A site built mostly from β-strands poses a particular chemical problem: a binder must cover exposed aromatic and aliphatic side chains while accommodating the charged groups and backbone atoms beside them. Here such a site belonged to a Cupin type-2 domain-containing protein, and the binder was an antibody Fv with a heavy chain (HC) and a light chain (LC). Every structure and binding outcome described below was predicted by computation, not measured.

The target sequence: MKTFKMISISLLGLFLALSANVRAQDPITAAPNVYKKVILDNDKVRVMQVEFAPGDVAPWHSHPDHFAYALTDGKLEITDKDKSPVVAEIKAGEALFLNATTHMAKNIGETTLKMIVTELKATKKN

The starting Fv: VH: EVQLVQSGAEVKKPGASVKVSCKASGYNFTSYIMHWVRQAPGQGLEWIGGIFPAIDIAVYRRKFQGRVTMTADTSTSTVYMELSSLRSEDTAVYYCARLTFFTENDVWGQGTLVTVSS VL: DVQVTQSPSSLSASVGDRVTITCRSSQSFTFSGDDNFLSWYLHKPGKAPQLLIYEASTRASGVPDRFSGSGSGTDFTLTISSLQPEDFATYYCMQQYVFTFTFGQGTKVEIK

Residues were numbered sequentially along each chain, not by an antibody convention. Each step mutated the working design, meaning the best design found up to that point.

Step 1 combined HC E104W + LC F31Y. HC Glu104 had no lasting contact with the target, whereas LC Phe31, in CDR-L1, lay against target Gln49, Glu51, Leu71 and Lys114. Predicted affinity decreased sharply, and the pair was discarded. The variant could not be placed reliably on the target, so its contacts were unknown. The added hydroxyl may have been hard to bury, but the bulky tryptophan could also have been responsible.

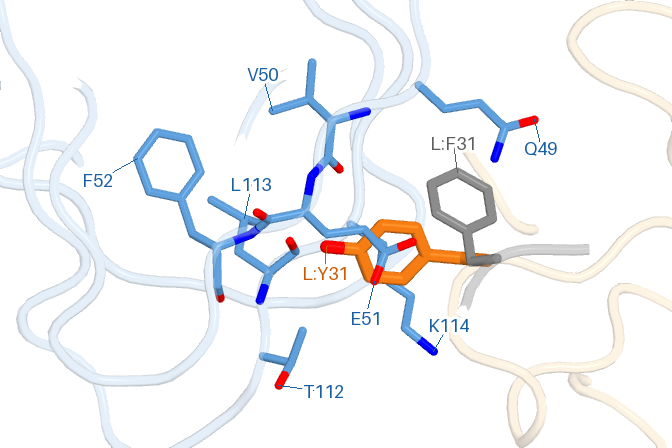
LC F31Y overlaid on the earlier design's pose near target Gln49, Glu51 and Lys114, with the old side chain in gray, the new one in orange and target residues in blue. Dashes in these pictures mark polar contacts in a single prediction; the description keeps to bonds found in a majority of the models.

Step 2, HC T103M + LC F31D, replaced the same phenylalanine along with a CDR-H3 threonine that had no regular partner on the target. The modelled interaction became much weaker, and the starting design was kept. Again no dependable binding geometry emerged. Aspartate would remove the aromatic surface and bring a negative charge near target Glu51, a plausible penalty, although the methionine's share could not be separated.

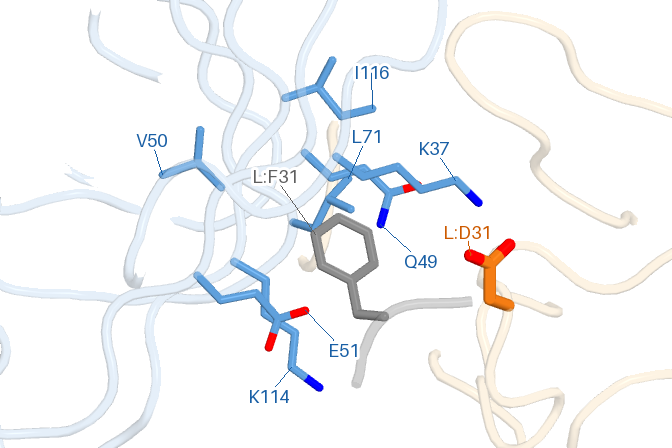
LC F31D overlaid on the earlier design's pose, with target Gln49, Glu51, Leu71 and Lys114.

Step 3 introduced LC T30Y + LC F99L. LC Thr30 made a backbone hydrogen bond to target Gln49, and LC Phe99, in CDR-L3, rested on target Tyr69 and Ile116. The pair was predicted to diminish binding and was dropped. LC Tyr30 only grazed Gln49, without the hydrogen bond, while LC Leu99 retained the phenylalanine's partners. Either the missing bond or the smaller nonpolar surface could have accounted for the loss.

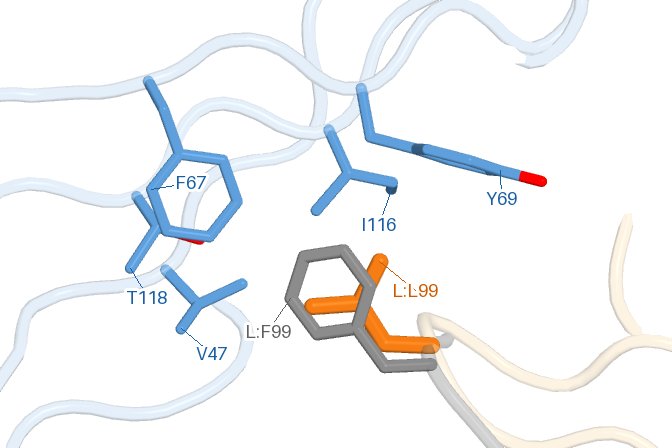
LC F99L among target Phe67, Tyr69 and Ile116.

Step 4 was the single mutation LC Q96F, at a CDR-L3 glutamine that just brushed target Tyr69 and Leu71. Predicted affinity increased, and this variant became the working design. The new ring packed against both residues and also reached target Ile116. A polar amide had probably been a poor match for this largely nonpolar patch, which a phenyl ring could cover more fully.

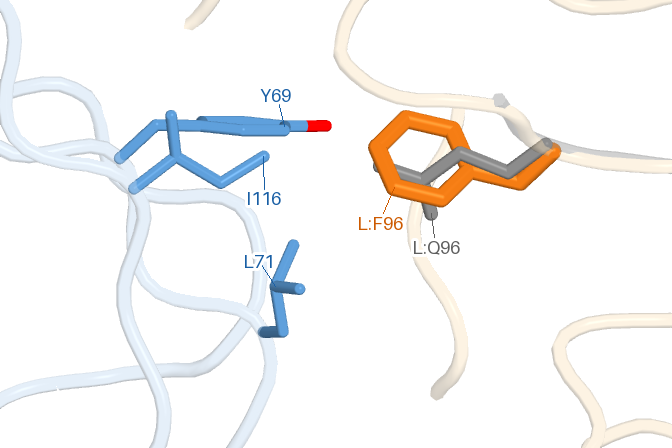
LC Q96F with target Tyr69, Leu71 and Ile116.

In step 5, HC T100E altered a CDR-H3 threonine that sat against target Gly93. The mutation was predicted to be strongly deleterious and was not retained. HC Glu100 made only glancing contact with target Ala92, while HC Phe102 now met Gly93. Because glycine allows close approach to the backbone, this spot probably suited a compact, neutral residue better than a long one whose charge needed water.

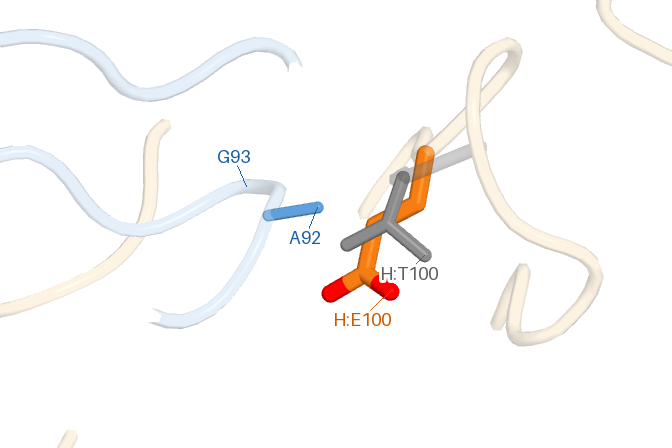
HC T100E beside target Ala92 and Gly93.

Step 6 tested LC T30L, replacing the threonine whose backbone bonded to target Gln49. The modelled interaction weakened greatly, so threonine stayed. LC Leu30 preserved the hydrogen bond, and the contacts therefore did not explain the result. Since tyrosine here had also been part of a weaker variant, the small, β-branched threonine may have helped to shape the loop.

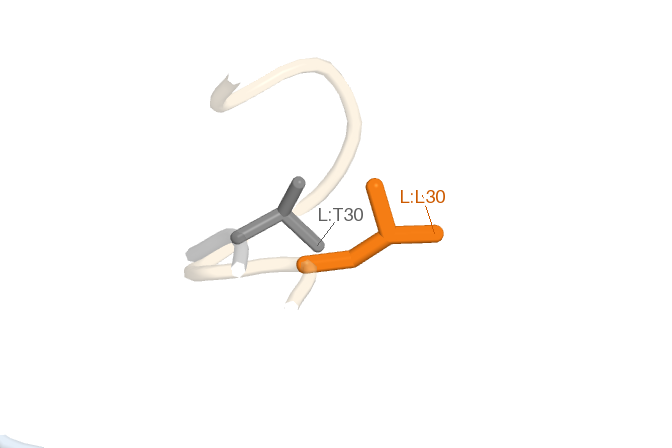
LC T30L, with no target residue near enough to be drawn.

Step 7 exchanged two CDR-L1 rings for aliphatic groups through LC F31L + LC F37V. In the working design, LC Phe31 spanned target Gln49, Glu51, Leu71, Lys114 and Met115, and LC Phe37 also leaned on Leu71. A large decrease in predicted affinity ruled the pair out. No trustworthy pose was obtained. Loss of aromatic packing around Leu71 was a reasonable explanation, though neither mutation could be blamed individually.

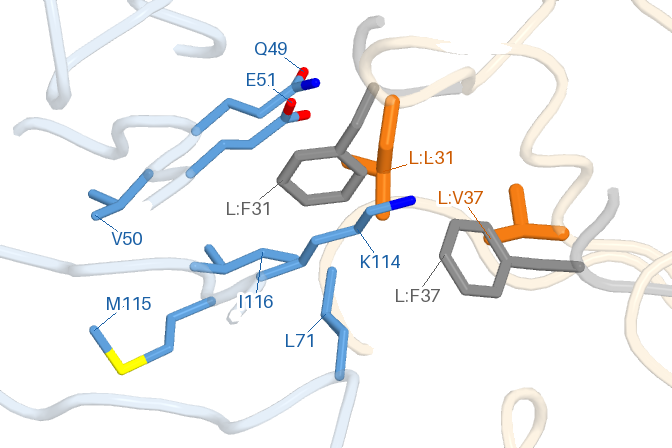
LC F31L + LC F37V near target Gln49, Glu51, Leu71 and Lys114.

Step 8 paired LC G33D + LC V98P. LC Gly33 had no consistent target contact, and LC Val98 only skimmed target Ile39, Tyr69 and Ile116. The combination was predicted to be neutral, leaving the working design unchanged. LC Asp33 formed a salt bridge with target Lys114, and LC Pro98 settled against Ile116. Elsewhere, HC Ile33 gained contact with target Ala95, while LC Phe31 lost target Met115. These gains and losses may have cancelled.

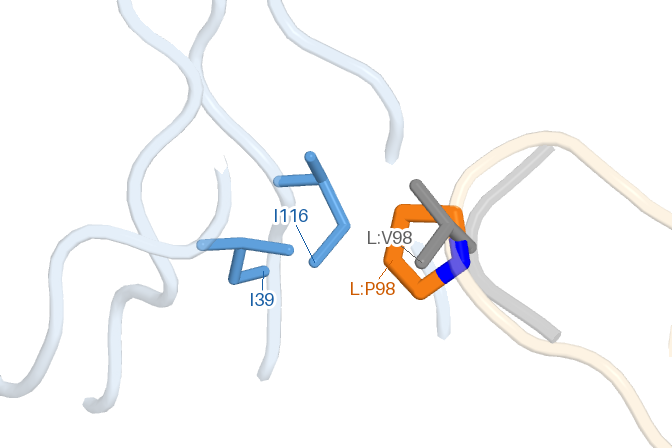
LC V98P next to target Ile39 and Ile116.

Step 9 applied LC G33D alone to that noncontacting glycine. Predicted affinity was essentially unchanged, and the mutation was set aside. The salt bridge returned, as did the gain at target Ala95 and the loss at target Met115. In addition, LC Phe37 packed against target Lys114 and LC Val98 against target Ile116. A surface salt bridge often barely repays the cost of taking its charges out of water, which may have been the case here.

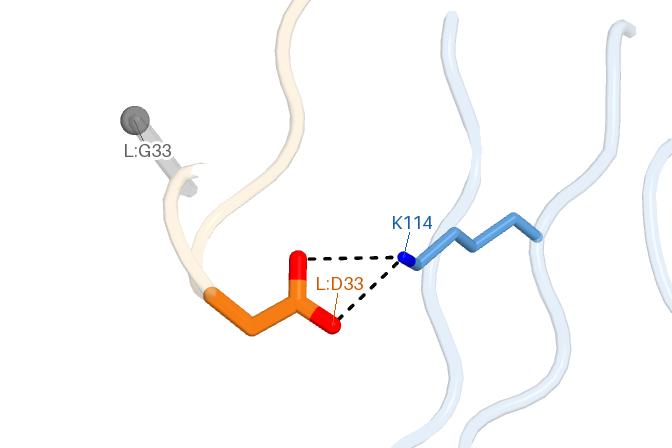
LC G33D and target Lys114, with the old binder overlaid on the new pose.

Step 10 made HC S31K + HC I57L. HC Ser31, in CDR-H1, shared a backbone-to-backbone hydrogen bond with target Ala95, while HC Ile57, in CDR-H2, lacked a steady partner. The pair was predicted to boost binding, and both mutations entered the working design. HC Lys31 kept the backbone bond and lay along target Glu94, and HC Leu57 reached target Phe67. HC Tyr32 also gained a hydrogen bond to Glu94, while HC Phe52 and HC Phe102 added contacts with target Leu96 and Gly93, respectively. A positive charge near the glutamate, extra nonpolar packing, or both could have helped.

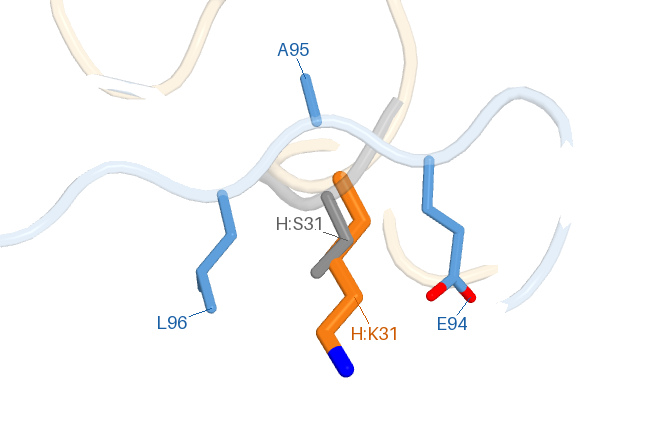
HC S31K alongside target Glu94, Ala95 and Leu96.

Step 11 examined HC F52L + HC T100E. HC Phe52 covered target Phe67, Ala95 and Leu96, and HC Thr100 still touched target Gly93. The modelled interaction got weaker, and neither mutation was kept. HC Leu52 no longer reached Leu96, and HC Glu100 scarcely met target Ala92 and Gly93. LC Phe96 traded target Tyr69 and Leu71 for Ile116, and LC Phe29 picked up target Ile39. Because the glutamate had been unfavorable alone, the loss could not be assigned to the leucine.

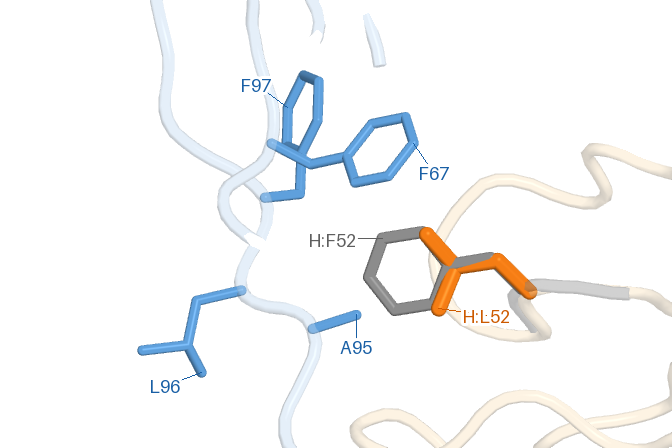
HC F52L with target Phe67, Ala95, Leu96 and Phe97.

Step 12 placed a proline in each CDR3 loop, HC F101P + LC V98P. HC Phe101 had no persistent target contact, and LC Val98 now packed against target Ile39 and Ile116. The pair was predicted to be beneficial and was carried forward. LC Pro98 kept the valine's partners, and HC Pro101 still made no stable contact. HC Thr103 gained target Ala92, LC Phe29 gained Ile39, and LC Phe96 exchanged target Leu71 for Ile116. Proline restricts the backbone and may have favored useful loop shapes. LC V98P had appeared to add little in step 8, hinting at a role for HC Pro101, but that mutation was never tested alone.

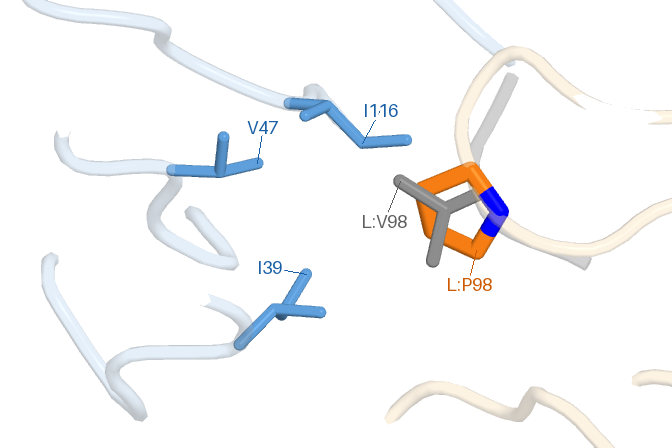
LC V98P among target Ile39, Val47 and Ile116.

Step 13 consisted of HC K31S + HC F102L. HC Lys31 engaged target Glu94 and Ala95, and HC Phe102 lay across target Tyr69, Leu71, Ala92 and Gly93. The modelled interaction stayed about as strong, so the working design stood. HC Ser31 held the backbone bond, but HC Leu102 only brushed target Leu71 and Thr72. HC Tyr32 lost its hydrogen bond to Glu94, and HC Thr103 left Ala92. HC Pro101, however, now packed against Tyr69 and Leu71, possibly compensating for the missing ring.

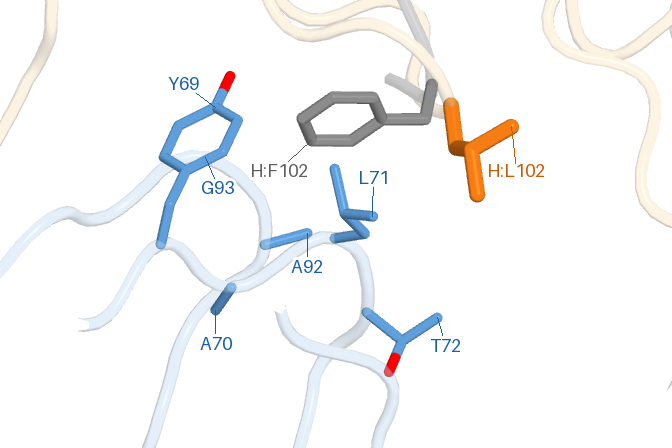
HC F102L near target Tyr69, Leu71, Thr72, Ala92 and Gly93.

Step 14 introduced β-branched residues with LC F31I + LC F99V. LC Phe31 occupied its patch around target Leu71 and Lys114, and LC Phe99 contacted target Phe67, Tyr69 and Ile116. Predicted affinity decreased steeply, and the variant was rejected. LC Ile31 kept most partners but lost target Met115, and LC Val99 retained only Tyr69. The hydrogen bond from HC Tyr32 to target Glu94 also disappeared, as did packing of HC Ile55 on Phe67 and LC Asp35 on Lys114. The smaller side chains apparently loosened the fit well beyond their own positions.

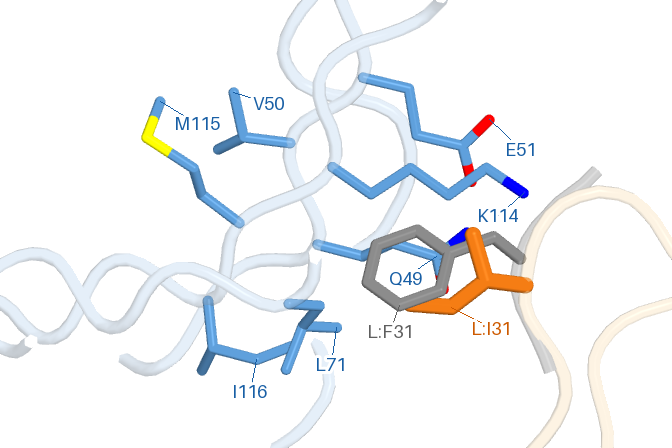
LC F31I with target Gln49, Glu51, Leu71, Lys114 and Met115.

The best design overall was therefore that of step 12, carrying HC S31K + HC I57L + HC F101P + LC Q96F + LC V98P. Its interface was modelled with confidence, and its predicted interaction was far stronger than that of the starting Fv.

The final Fv: VH: EVQLVQSGAEVKKPGASVKVSCKASGYNFTKYIMHWVRQAPGQGLEWIGGIFPAIDLAVYRRKFQGRVTMTADTSTSTVYMELSSLRSEDTAVYYCARLTPFTENDVWGQGTLVTVSS VL: DVQVTQSPSSLSASVGDRVTITCRSSQSFTFSGDDNFLSWYLHKPGKAPQLLIYEASTRASGVPDRFSGSGSGTDFTLTISSLQPEDFATYYCMQFYPFTFTFGQGTKVEIK

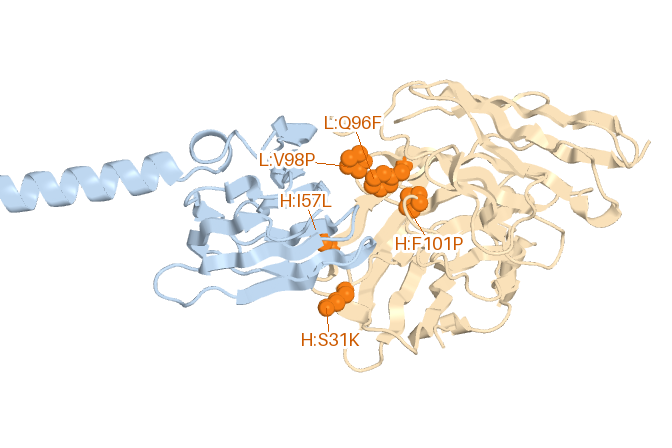
The whole final complex, with the target in pale blue, the binder in pale orange and side chains that differ from the start as orange spheres.

Taken together, the predictions favored aromatic cover for the target's nonpolar strand surface, formed by Phe67, Tyr69, Leu71 and Ile116. The clearest case was LC Phe96, which improved the design on its own. Every variant lacking LC Phe31, Phe37 or Phe99 fared worse, although each carried two mutations. HC Phe52, Ile55 and Leu57 extended the nonpolar cover over target Phe67. Around this core, the favored design made hydrogen bonds from the backbone of HC residue 31 to target Ala95, from HC Tyr32 to target Glu94 and from LC Ser32 to target Glu51, and LC Asp35 paired with target Lys114.

The predictions also favored threonine at HC 100 and LC 30, and prolines together at HC 101 and LC 98. HC Lys31 and Phe102 were jointly replaceable, and an added salt bridge from LC 33 brought no clear predicted benefit. The changes to avoid were glutamate at HC 100, larger side chains at LC 30, and smaller or more polar substitutes for the light chain's contacting phenylalanines.